The starting design is a helical minibinder of 66 residues, and its target is a tail protein from a viral metagenome, possibly just one domain of it.

Starting design: QNMNIFEFFTKFWEIFKKAYKEFGEDKKKLADPDFLRKFFKALKDAGFSDEHLDFVLEVIKDFLNN

Target: MMIKGLGLSETKDYISEYDKGVEKTTWKIGVLDSDIFDLVGGNVLNRLSAMTEVVRFGLKGFANFKDNSGNEITFHTTNRIIGAVTYKIVADSIMKVIPPEIKYELANEIIKLSQLSEQEIKN

The two are predicted to dock like this:
């Protein structure tokens, strides 16, 4: 399959392999900028938190995400300042309700998209 | 040369998905000794070290607790 790299402001819609619902949740994923990709990909001591950070920076939105009661969960972000740059990142309230299998699936997809864009930028 | 955390995770995730599907994609099977034996054998066959297995266990705990 041919995968096209994304620009930093572009997103891709993704539907989980584990989504069995009639109405699918659509996850909007993007790429990590090269500074964040390098920061998260450095050999950090807490490897599990690295995958959470991949999602925190790379998940850009979602549609049709519901809690156990069937109520729509609304996507929102908070600001994180790193150096002179302010990043909009996924809020903790959202991160803690994403099912683990979905979180790791999204992390994998964001990494793959970021590696393609990283190659294009360095070329 | 150095396998960074992303290369490690993407290889791990593919092996996990295959084993998980073989056991019916049922989170309760993640604590099943037969699943764990097969899964960790697959990881060792793919070149994962004991150092990598600590991360794998943390992922499994995350699944079982959520």
């Amino acid at each position: 399959m041919m995968i096209k790299g994304l620009g930093l402001s572009e997103t891709k819609d993704y539907i989980s392999e584990y989504d069995k619902g009639v109405e699918k949740t659509t996850w909007k994923i993007g790429v990590l900028d090269s500074d964040i990709f390098d920061l998260v990909g450095g050999n950090v001591l807490n490897r599990l938190s690295a995958m959470t950070e991949v999602v925190r920076f790379g998940l850009k939105g979602f549609a049709n995400f519901k809690d156990n009661s069937g109520n729509e969960i609304t996507f929102h972000t908070t600001n994180r300042i790193i150096g002179a740059v302010t990043y909009k990142i996924v809020a903790d309230s959202i991160m803690k309700v994403i099912p683990p299998e979905i979180k790791y699936e999204l992390a994998n997809e964001i990494i793959k998209l970021s590696q393609l864009s990283e190659q294009e930028i360095k070329n | 040369q150095n396998m960074n955390i992303f290369e490690f995770f993407t290889k791990f995730w593919e092996i996990f998905k295959k084993a998980y599907k073989e056991f019916g994609e049922d989170k309760k099977k993640l604590a099943d000794p037969d699943f764990l034996r097969k899964f960790f054998k697959a990881l060792k066959d793919a070149g994962f070290s004991d150092e990598h297995l600590d991360f794998v266990l943390e992922v499994i705990k995350d699944f079982l607790n959520n």

The binder meets the target mainly through helices 1 and 4. On helix 1, F6 sits among the target's F37, V40, G41, M51, V54 and I111, while F9 and W13 lie against target Y104 and N108. Helix 4 brings F55 to target R47 and L48, and V59, D62 and F63 to target Y104. Binder K17, K27 and D62 form salt bridges with target E17, E101 and K103, respectively.

All structures and changes in binding described here come from computer prediction, with no laboratory measurement. Each mutant is made from, and compared with, the current lead, meaning the best design so far.

What happens with F6->Y, in helix 1 of the binder?

Result: The substitution is predicted to be beneficial. Tyrosine keeps the contacts with target F37, V40, G41 and I111, gives up M51 and V54, and hydrogen bonds to the backbone of F37 and G41. Its hydroxyl probably helps by finding polar partners in a largely nonpolar site. Binder F8 also comes to rest against target R47. This mutant becomes the current lead.

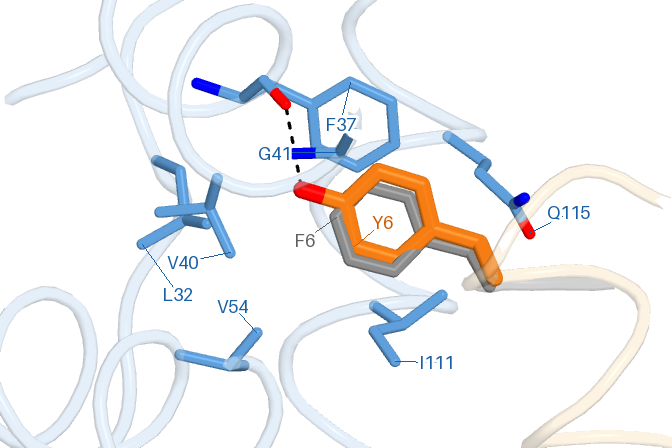
F6->Y near target F37, V40, G41 and I111, with the old side chain in gray, the new one in orange and target residues in blue. These views use one predicted model apiece and draw its polar contacts as dashes; the text counts only contacts that most of the models share.

How does F63->I, in helix 4, compare?

Result: The predicted effect is positive, and the substitution is carried forward. Isoleucine touches the same target residues as phenylalanine, P100, E101 and Y104, while binder D62 loses its salt bridge to target K103. The smaller side chain may fit more comfortably, but the contacts alone do not explain the gain.

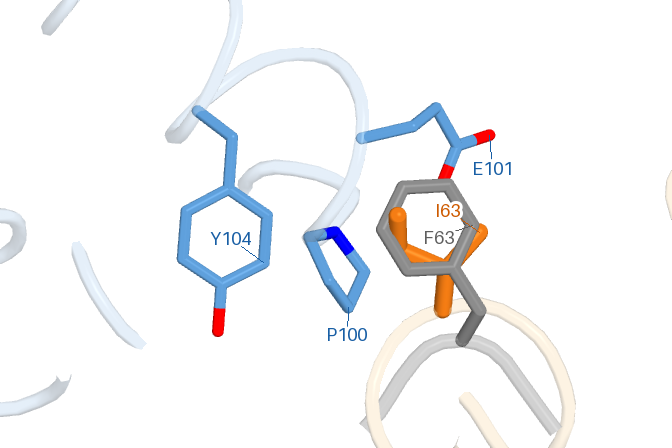
F63->I beside target P100, E101 and Y104.

What is the effect of E14->F/V59->I, in helices 1 and 4?

Result: The pair is predicted to be neutral. Binder E14 only grazes target N108, and phenylalanine finds no lasting partner in its place. Isoleucine at 59 keeps valine's contact with target Y104 and also reaches L48, without a net advantage for the mutant. Neither substitution is kept.

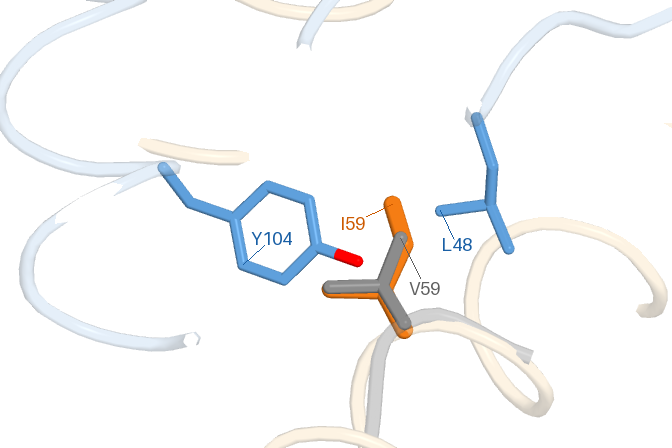
V59->I with target L48 and Y104.

What follows from K27->E, in helix 2?

Result: This is predicted to be strongly deleterious. The lysine lies against target E101 and forms a salt bridge with it, whereas glutamate puts a negative charge beside that same carboxylate. Turning attraction into repulsion is the likely cause, and the lead keeps K27.

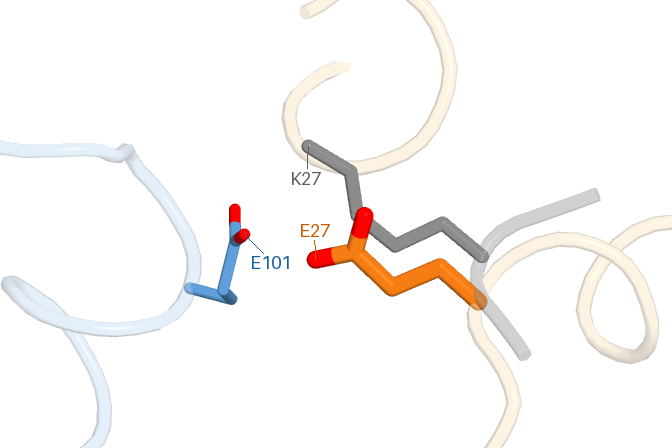
K27->E next to target E101.

How does D62->W, in helix 4, fare?

Result: The predicted effect is large and negative, so D62 stays. Both side chains contact target P100 and Y104, but only aspartate hydrogen bonds to Y104. Tryptophan's broad ring apparently cannot make up for that bond, and its bulk may also be awkward here.

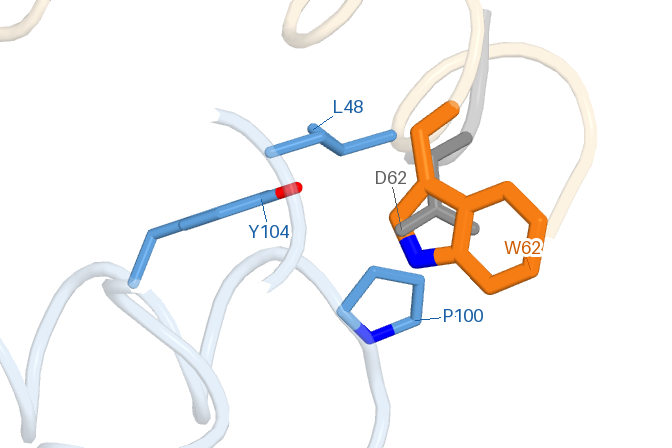
D62->W with target L48, P100 and Y104.

What does Y6->I do in helix 1?

Result: It is predicted to be highly deleterious and is dropped. Isoleucine still touches target F37, V40, G41 and I111, but it has no hydroxyl, and the hydrogen bonds to the target's backbone disappear. Losing those bonds along with the ring suggests that nonpolar contact alone does not make the most of this site.

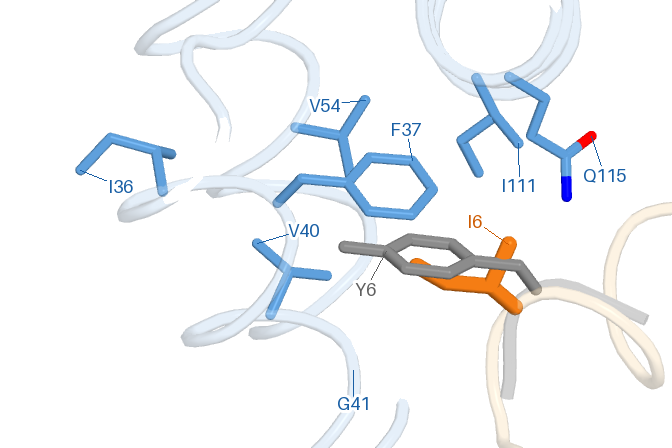
Y6->I among target residues including F37, V40, G41 and I111.

What about Y6->R/F9->Y, both in helix 1?

Result: The predicted effect is strongly negative, and the lead is unchanged. In the lead, Y6 is bonded to the target's backbone and F9 lies against target M51, Y104 and N108. The mutant cannot be placed on the target with confidence, so its contacts are unknown. A charge in the nonpolar site at position 6 is plausibly costly, but the two substitutions cannot be judged separately.

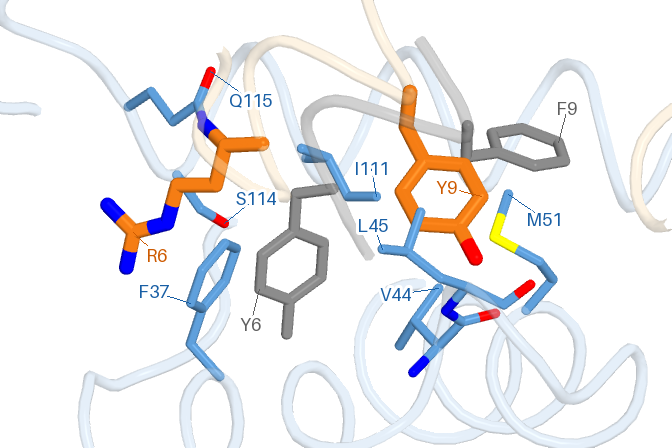
Y6->R/F9->Y with target residues including F37, M51 and I111.

How does the design respond to K17->Y, in helix 1?

Result: The substitution is predicted to be markedly deleterious. Tyrosine hydrogen bonds to target E17 and lies against E17 and Y18, but the lysine's salt bridge to E17 is gone. The added surface seems a poor exchange for a positive charge facing this acidic loop residue. Binder K17 is retained.

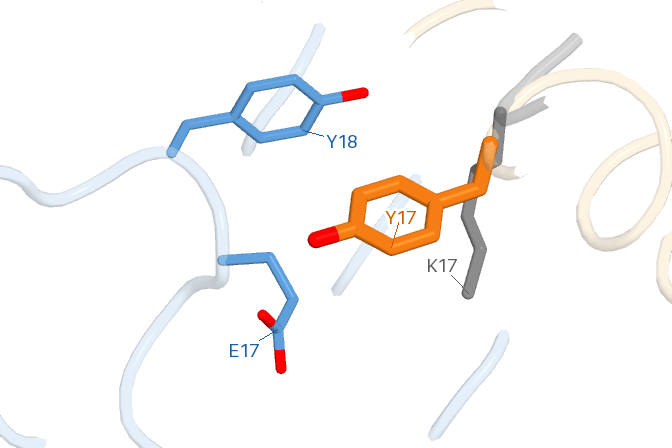
K17->Y with target E17 and Y18.

What comes of E58->R, in helix 4?

Result: The prediction is essentially unchanged, as is the lead. Glutamate and arginine each just brush target L48. With no charged partner engaged on the target, reversing the charge probably matters little.

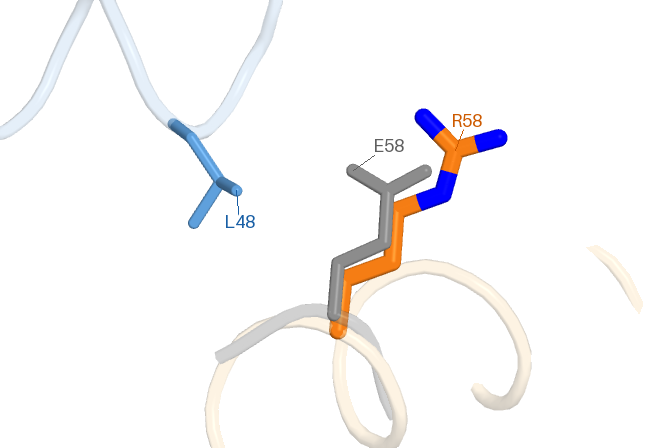
E58->R near target L48.

What is the outcome of Y6->N, in helix 1?

Result: A large negative effect is predicted, and Y6 stays. No reliable binding position emerges for the mutant. Asparagine can form hydrogen bonds, but it is probably too short and polar to cover target F37, V40 and I111 while reaching the backbone as tyrosine does.

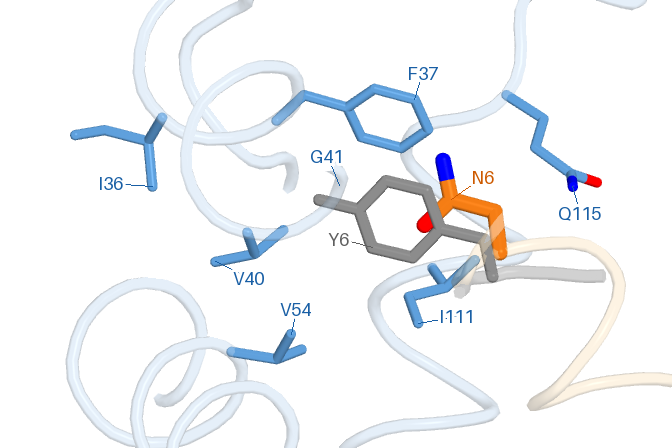
Y6->N among target residues including F37, V40, G41 and I111.

What happens with Y20->R/K27->R, in helices 1 and 2?

Result: Together they are predicted to be beneficial. Arginine at 20 keeps the contact with target Y18 and adds a salt bridge to target E101. Arginine at 27 only skims E101, so the bridge has effectively moved from one binder position to the other. Binder K21 also gains a salt bridge to target E17. The rearranged charge pairs may explain the improvement, though neither substitution can be credited alone. Both enter the current lead.

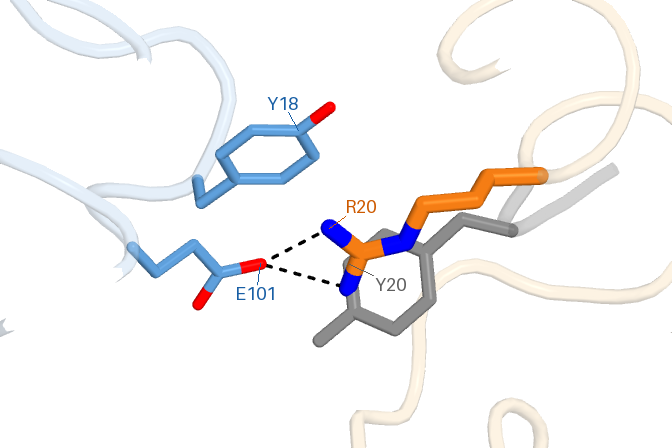
Y20->R with target Y18 and E101.

How does T10->L/H52->D, in helices 1 and 4, compare?

Result: The predicted effect is neutral. Threonine touches target I111, and leucine extends this to N108 and K112. Aspartate at 52 forms a salt bridge to target R47, where histidine has no stable contact, and binder F8 settles against R47 too. These added contacts bring no clear gain, and the pair is not adopted.

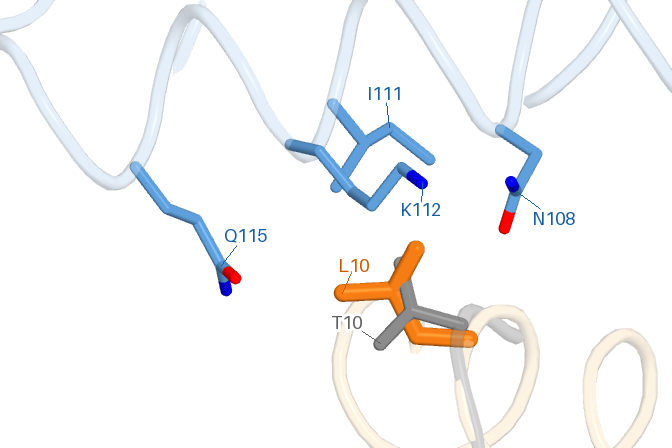
T10->L with target N108, I111, K112 and Q115.

What does E51->D, in helix 4, do?

Result: It is predicted to make little difference, so E51 remains. In the current lead the glutamate has no consistent target contact, while the shorter aspartate forms a salt bridge to target R47. That bridge may be worth little because it competes with surrounding water.

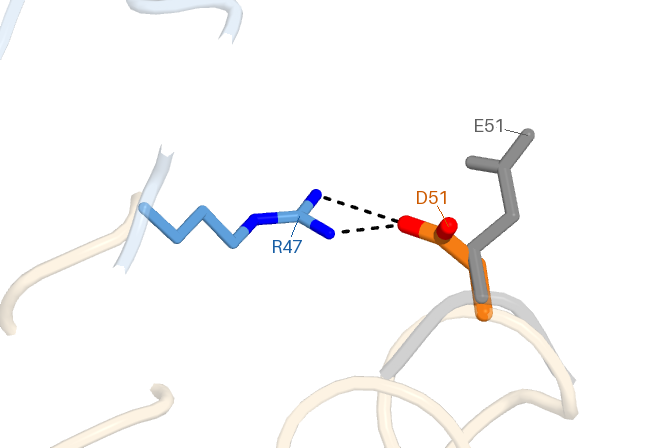
E51->D near target R47.

What is the effect of F8->R/E51->D, in helices 1 and 4?

Result: This mutant is predicted to be deleterious and is set aside. Neither original residue holds a steady target contact, and both replacements merely graze target R47. Binder R20 also loses touch with target Y18. Since E51->D alone is neutral, the arginine is the likelier cause.

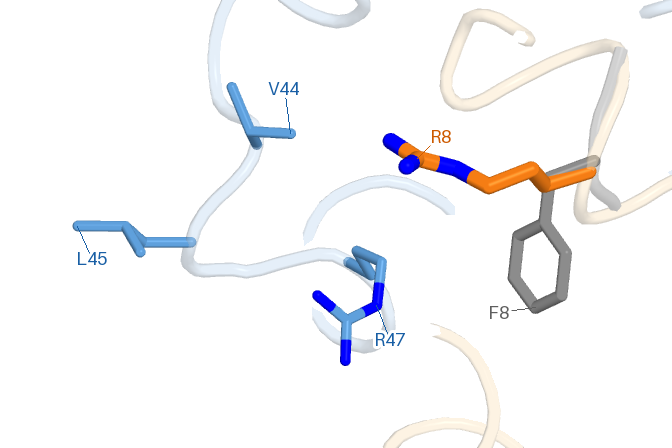
F8->R with target V44, L45 and R47.

How does F8->R, in helix 1, fare by itself?

Result: The predicted effect is strongly negative, and the lead keeps F8. Neither phenylalanine nor arginine touches the target consistently, so direct contacts do not explain it. Elsewhere, binder R20 and E25 lose target Y18 and binder F55 loses target L48, while binder E14 gains a hydrogen bond to target N108 and binder E58 gains contact with L48. Such scattered changes suggest that F8 helps maintain the binder's shape or seating.

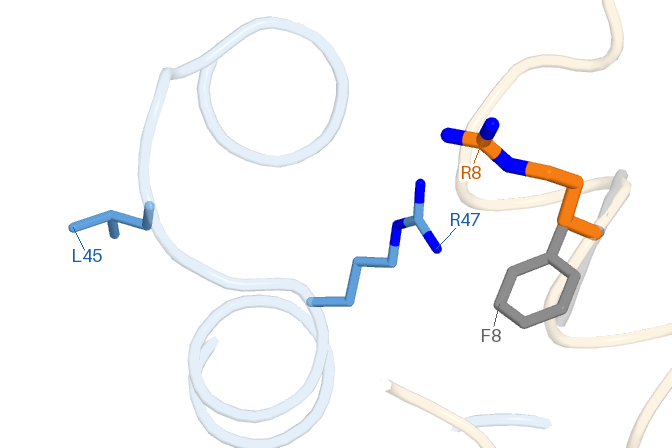
F8->R with target L45 and R47.

What follows from F8->R/T10->L, both in helix 1?

Result: The combination is predicted to be deleterious and is not kept. Arginine now hydrogen bonds to target N46, leucine reaches target N108 and K112 as well as I111, and binder D62 regains its salt bridge to target K103. Yet binder R20 and E25 again lose target Y18. The penalty is milder than for F8->R alone, so leucine may compensate in part.

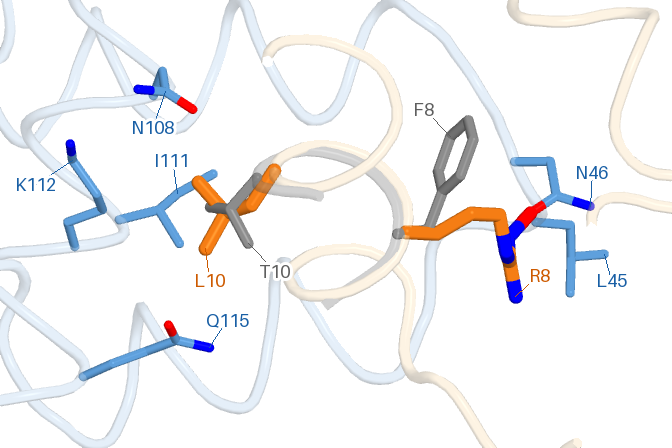
F8->R/T10->L with target residues including N46, N108, I111 and K112.

The best design overall carries F6->Y/Y20->R/K27->R/F63->I. It is predicted to be strongly beneficial relative to the start, and its interface is modelled with confidence.

Final design: QNMNIYEFFTKFWEIFKKARKEFGEDRKKLADPDFLRKFFKALKDAGFSDEHLDFVLEVIKDILNN

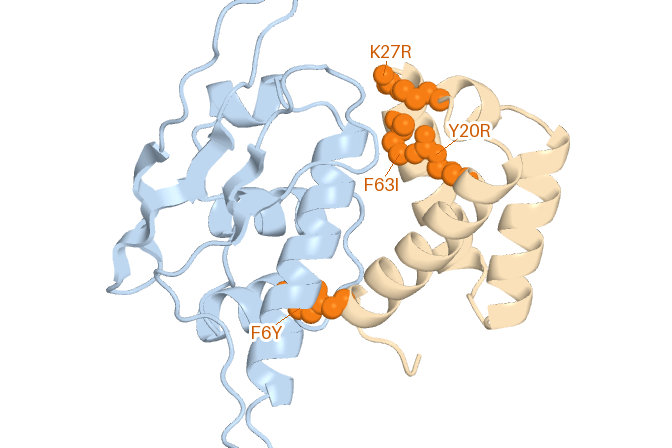
The whole final complex, with the target in pale blue, the binder in pale orange and side chains that differ from the start as orange spheres.

The predictions favor tyrosine at binder position 6, where a ring covers target F37, V40 and I111 and a hydroxyl can reach the backbone of F37 and G41. Around target Y104, they favor the nonpolar surface made by binder F9, W13, V59 and I63, together with a small hydrogen-bonding aspartate at 62. Binder I5 and F55 extend the interface toward target M51 and L48, although they and W13 are never varied.

The target's acidic E17 and E101 are predicted to prefer positive partners, supplied by binder K17, K21 and R20, with R27 nearby. The predictions disfavor an acid at binder position 27, tyrosine at 17, tryptophan at 62, isoleucine or asparagine at 6, and arginine at 8, even though F8 has no steady target contact. Extra salt bridges to target R47 and larger nonpolar side chains at binder positions 10 and 59 bring no clear predicted gain over the lead in the combinations tried.